The target was cytochrome c class I from Rhodothermus.

Target sequence: MRTLQVVLLGLAVLAACRSEGQTPSASSEDQVLQLGRRVFQNYCATCHQPNGQGVPGIYPPLTPNEWVQGDKGRLIRLVLHGAQGEMKVGEEVYNNVMTAHDFLTDEQIAAVLTFIRQNFGNQADPVTPEEVAAVRAASRQQGPWDPAVLWEQTGIPQGGD

Starting minibinder sequence: DLEAAYRSLPKNEKLQFLVHAILTGVVDLEKEPEAPEKMIRLMKETGLSEEDIRKFRKFVEWYKEKKRRENQ

All structures and binding effects described here were computed, and none was measured in an experiment.

## Design 1: L23N

Relative to the starting binder, which served as the first working design, L23N was predicted to be very detrimental to binding. L23, in the binder's helix 2, had only grazed target T46, Q49, V55 and Y59, yet with asparagine there the binder could not be placed reliably on the target. A polar amide may have been a poor neighbour for the target's valine and tyrosine ring. The replacement was dropped.

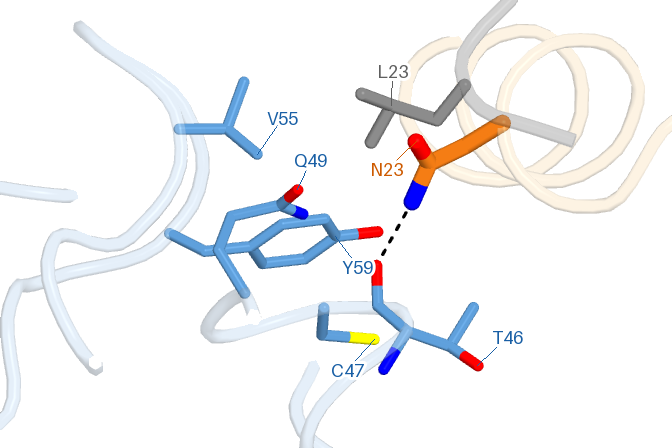
L23N beside target T46, C47, Q49, V55 and Y59, with the old side chain in gray, the new one in orange and target residues in blue. Here and below, any dashes link polar atoms that lie close in one sampled model; a bond that most other predictions lack is treated as absent in the text.

## Design 2: Q16L and L23Y

As a result of Q16L and L23Y, much predicted affinity was lost, and neither was kept. Binder Q16, also in helix 2, had rested against target Y59, N96 and V97 and hydrogen-bonded to the V97 backbone. Leucine's side chain cannot make that bond, and tyrosine may have been too bulky at position 23. No dependable complex emerged, and the two effects could not be separated.

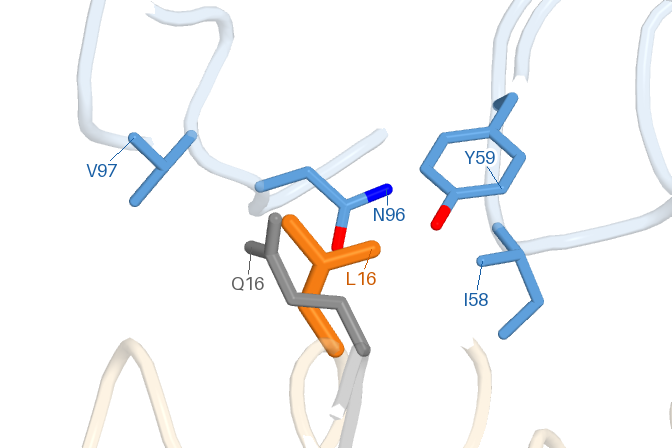
Q16L beside target I58, Y59, N96 and V97.

## Design 3: A5G and F59L

Compared with the working design, the binder carrying A5G and F59L showed a loss of predicted affinity and was set aside. Binder position 5, in helix 1, had no lasting target contact either way. In helix 4, L59 lay against target V55, as F59 had. Leucine may have covered that valine less fully, or glycine may have loosened helix 1, but the contacts did not settle the question.

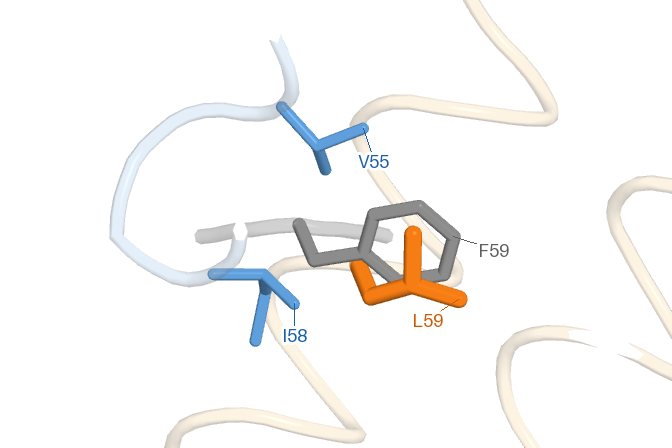
F59L near target V55 and I58.

## Design 4: K55P and W62Y

K55P with W62Y gave a much worse predicted binder, and both were discarded. In the binder's helix 4, K55 had brushed target G57, I58 and V93, while W62 had leaned on target Q49, V55 and P56. The new binder had no trustworthy binding position. Proline, which lacks a backbone NH, could have broken the helix, and tyrosine offers less surface than tryptophan, so either might have been responsible.

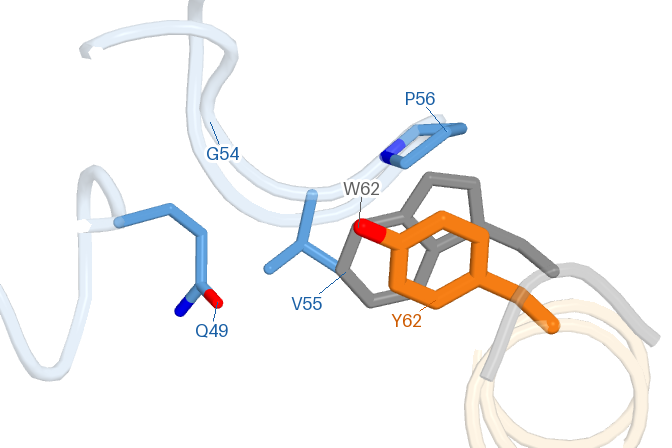
W62Y with target Q49, G54, V55 and P56.

## Design 5: Q16T and W62E

Q16T and W62E together were expected to harm binding greatly, so the working design stood. Binder T16 still reached target Y59 and N96 but lost V97, including the backbone hydrogen bond. Binder E62 merely skimmed target P56, giving up the broad contact of tryptophan. Elsewhere, binder N12 lost its hydrogen bond to target Q84. Binder K55 settled against target G57 and I58 and hydrogen-bonded to the G57 backbone, which apparently did not make up for these losses.

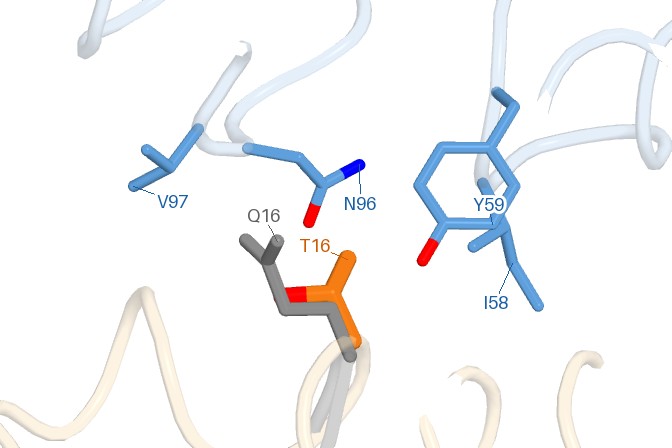
Q16T beside target I58, Y59, N96 and V97.

## Design 6: D1A

As a result of D1A, modelled affinity fell, and the aspartate was retained. The binder's first residue, ahead of helix 1, made no persistent contact with the target as either aspartate or alanine. The contacts therefore left this loss unexplained.

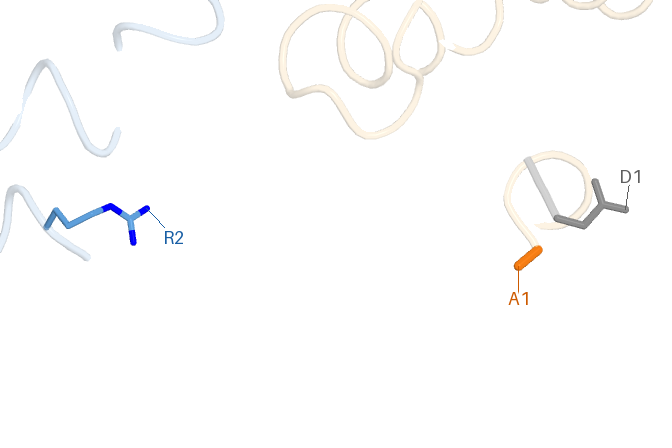
D1A shown with target R2.

## Design 7: K55F

Against the working design, the binder carrying K55F showed a large loss of computed affinity and was not pursued. Binder K55 had lightly touched target G57, I58 and V93, and with phenylalanine no reliable complex was found. This edge of the interface may suit a flexible, charged side chain better than a rigid ring, despite the hydrophobic target residues nearby.

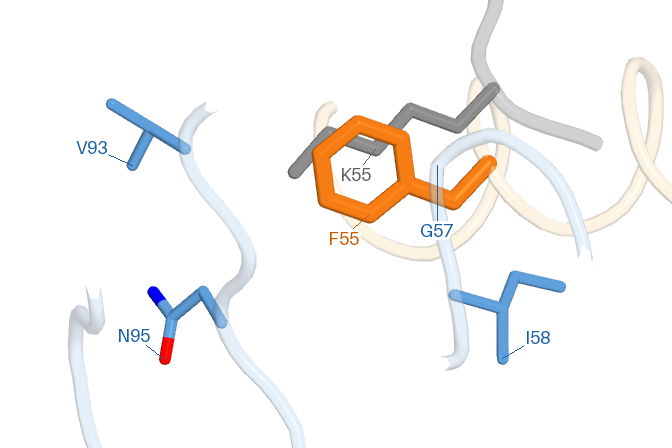
K55F near target G57, I58, V93 and N95.

## Design 8: V26L and K55M

V26L with K55M made a far worse predicted binder, and neither was carried forward. Binder position 26, in a loop, held no steady contact before or after. Binder M55 still grazed target G57 and I58, though no longer V93. Methionine is flexible like lysine but uncharged, so the charge may have mattered, although a contribution from V26L could not be excluded.

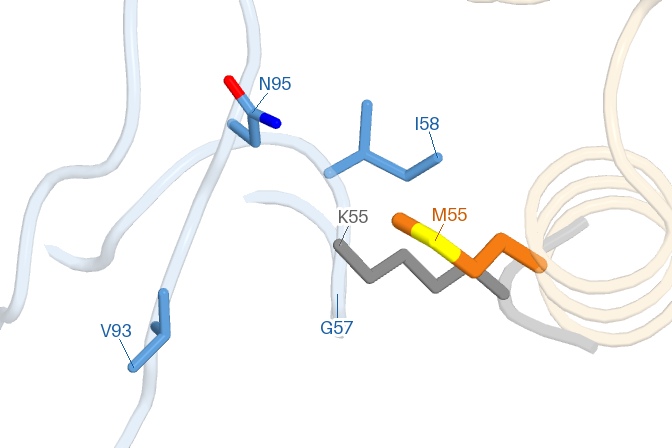
K55M near target G57, I58, V93 and N95.

## Design 9: V26I

Relative to the working design, V26I was predicted to be neutral for binding, and valine stayed. Neither side chain engaged the target consistently from this binder loop, which fitted the lack of effect from adding a single carbon.

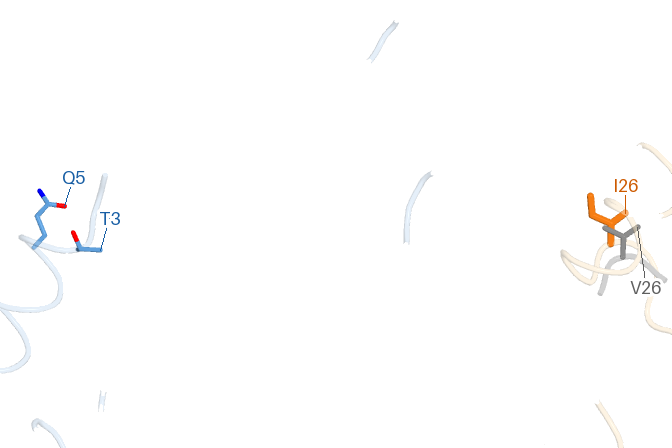
V26I shown with target T3 and Q5.

## Design 10: K66W

As a result of K66W, expected affinity dropped sharply, and the replacement was rejected. Binder K66, in helix 4, had just reached target Q49, whereas tryptophan found no lasting partner. The larger side chain thus added no interface, but losing so faint a contact hardly explained the size of the drop.

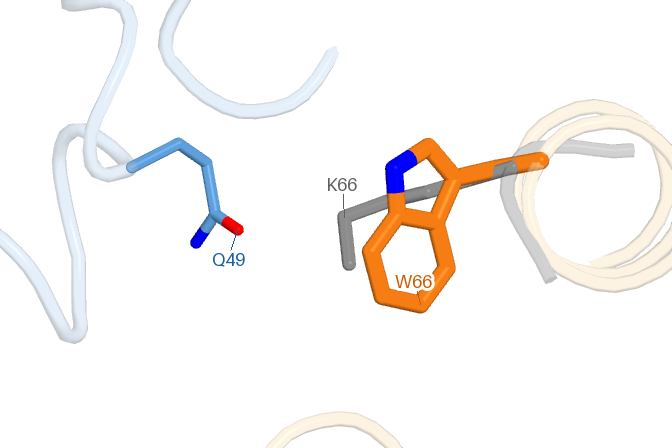
K66W shown with target Q49.

## Design 11: H20L

In comparison to the working design, the binder carrying H20L showed a gain in predicted affinity. In the binder's helix 2, H20 had rested on target T46, while L20 lay against target Y59 instead. Leucine's nonpolar branches suit an aromatic ring and are less costly to remove from water than histidine, which plausibly explained the gain. H20L became part of the working design.

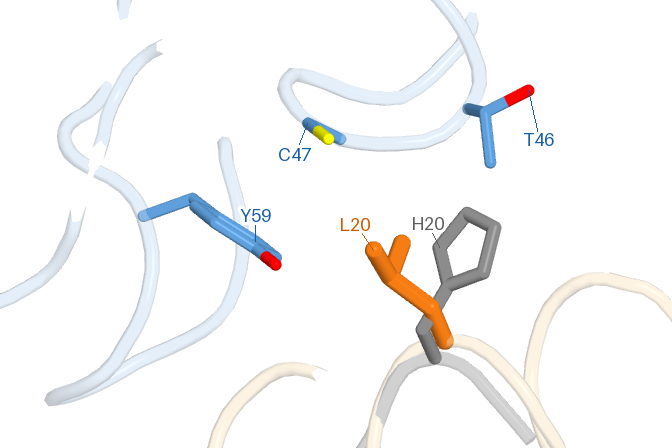
H20L beside target T46, C47 and Y59.

## Design 12: L9A and V26E

L9A with V26E produced a better predicted binder, and both joined H20L in the working design. These positions lay in binder loops and had no sustained target contact before or after, so the contacts offered no explanation. An effect on the binder's own shape or surface charge was possible, but neither replacement could be credited alone.

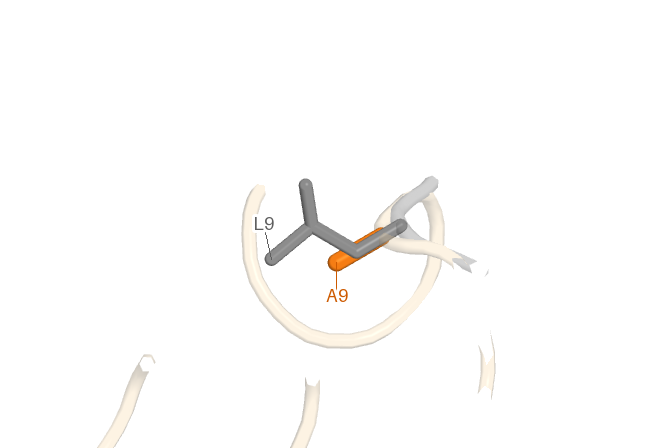
L9A, with no target residue close enough to be drawn.

## Design 13: Q16L and K66H

Q16L and K66H were predicted to be strongly detrimental relative to the working design, and both were left out. Binder L16 touched target Y59, N96 and V97 but lacked glutamine's hydrogen bond to the V97 backbone. Binder E13 also lost its contact with target V97, as did binder L20 with target Y59. Binder H66 brushed target Q49 much as lysine had. The changed contacts cast suspicion on Q16L, suggesting that nonpolar contact could not stand in for the hydrogen bond, though the pairing prevented a firm conclusion.

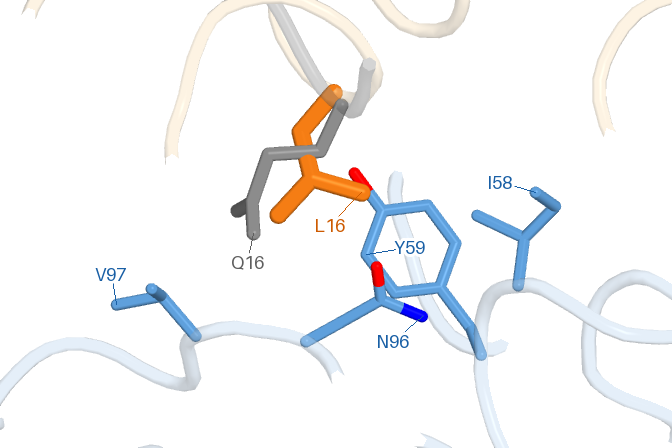
Q16L with target I58, Y59, N96 and V97.

## Design 14: L20A

As a result of L20A, a great deal of modelled affinity was lost, so leucine remained. Binder L20 had lain against target Y59, whereas alanine kept no steady hold on the target. Binder Q16 picked up contact with Y59 without rescuing the design. Taken together, histidine, leucine and alanine suggested that position 20 needed a side chain both nonpolar and long enough to reach the tyrosine.

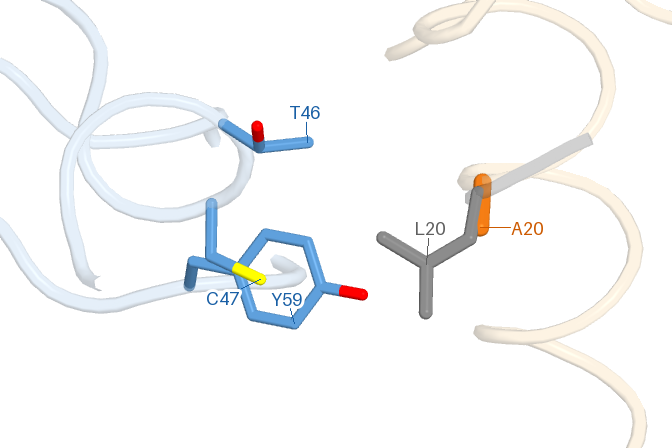
L20A near target T46, C47 and Y59.

## Design 15: L18F

Compared with the working design, the binder carrying L18F showed higher computed affinity, and the replacement was adopted. Although binder position 18 belonged to helix 2, neither residue there made regular contact with the target. Phenylalanine might have supported that helix within the binder, but the interface contacts did not reveal a cause.

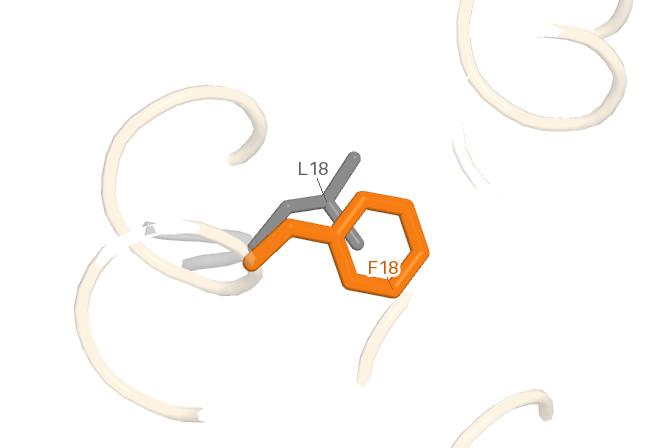
L18F, with no target residue near enough to be drawn.

## Design 16: N12L

N12L gave a worse predicted binder and was not kept. From a binder loop, N12 had hydrogen-bonded to target Q84. Leucine still touched Q84 but could not bond with it through its side chain. Because asparagine and leucine are broadly similar in shape, the missing polar interaction was the likeliest cause.

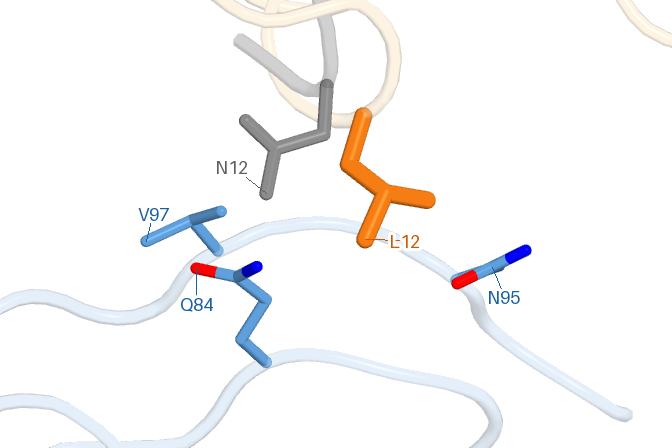
N12L beside target Q84, N95 and V97.

## Design 17: L15V and F59N

Relative to the working design, L15V and F59N were expected to weaken binding severely, and both were dropped. Binder L15, in helix 2, had sat against target I58, and binder F59 against target V55. After the replacements, the binder's placement on the target was uncertain. Valine has less reach than leucine, and asparagine is smaller and more polar than phenylalanine, so either could have undermined the hydrophobic contact with this target loop.

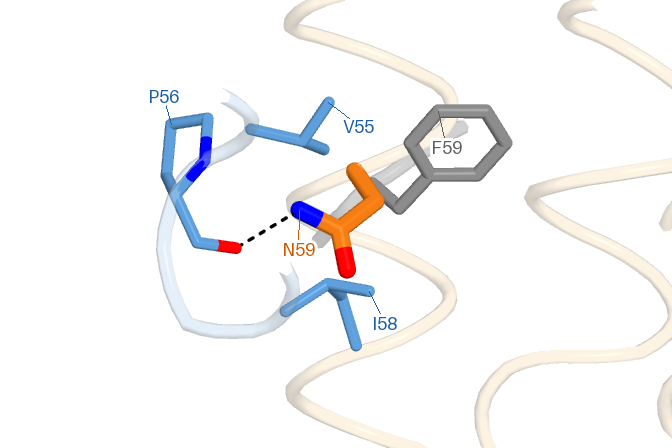
F59N near target V55, P56 and I58.

## The final design

The best design overall carried L9A, L18F, H20L and V26E. It was predicted to bind far better than the starting binder, and its interface was modelled with confidence.

Final sequence: DLEAAYRSAPKNEKLQFFVLAILTGEVDLEKEPEAPEKMIRLMKETGLSEEDIRKFRKFVEWYKEKKRRENQ

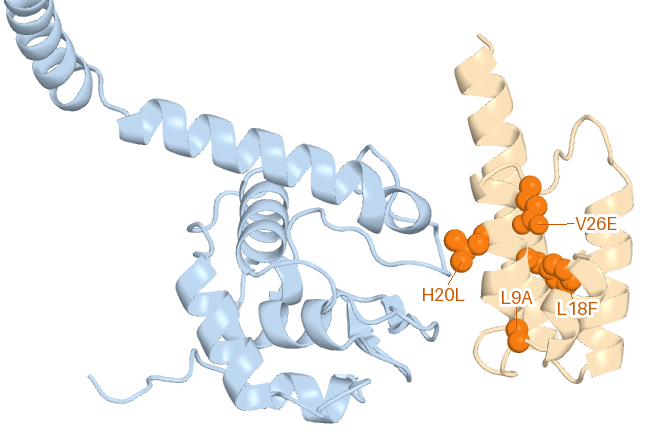
The whole final complex, with the target in pale blue, the binder in pale orange and the side chains that differ from the start as orange spheres.

## What this target wanted from a binder

The predictions favored nonpolar side chains over the target loop from V55 to Y59. The binder's helix 2 placed aliphatic L15 and V19 on target I58, and L20 on target Y59, where leucine outperformed both histidine and alanine. Helix 4 supplied large aromatic rings, with F59 on target V55 and W62 across target Q49, V55 and P56.

Beside that patch, the predictions favored amides able to form hydrogen bonds: binder N12 with target Q84, and binder Q16 with the backbone of target V97, a residue that binder E13 also touched. At the margins they preferred to keep binder L23, K55 and K66, despite their light contacts. Away from direct contact, they favored binder F18 and the pairing of A9 with E26, for reasons the interface did not show.

The clearest things to avoid in the binder were leucine at 12, alanine at 20, asparagine at 23, phenylalanine at 55, tryptophan at 66 and, without an evident reason, alanine at 1. Designs that replaced Q16, shrank L15, F59 or W62, or put glycine or proline into a helix also fared worse in the predictions, although that evidence came entirely from paired replacements.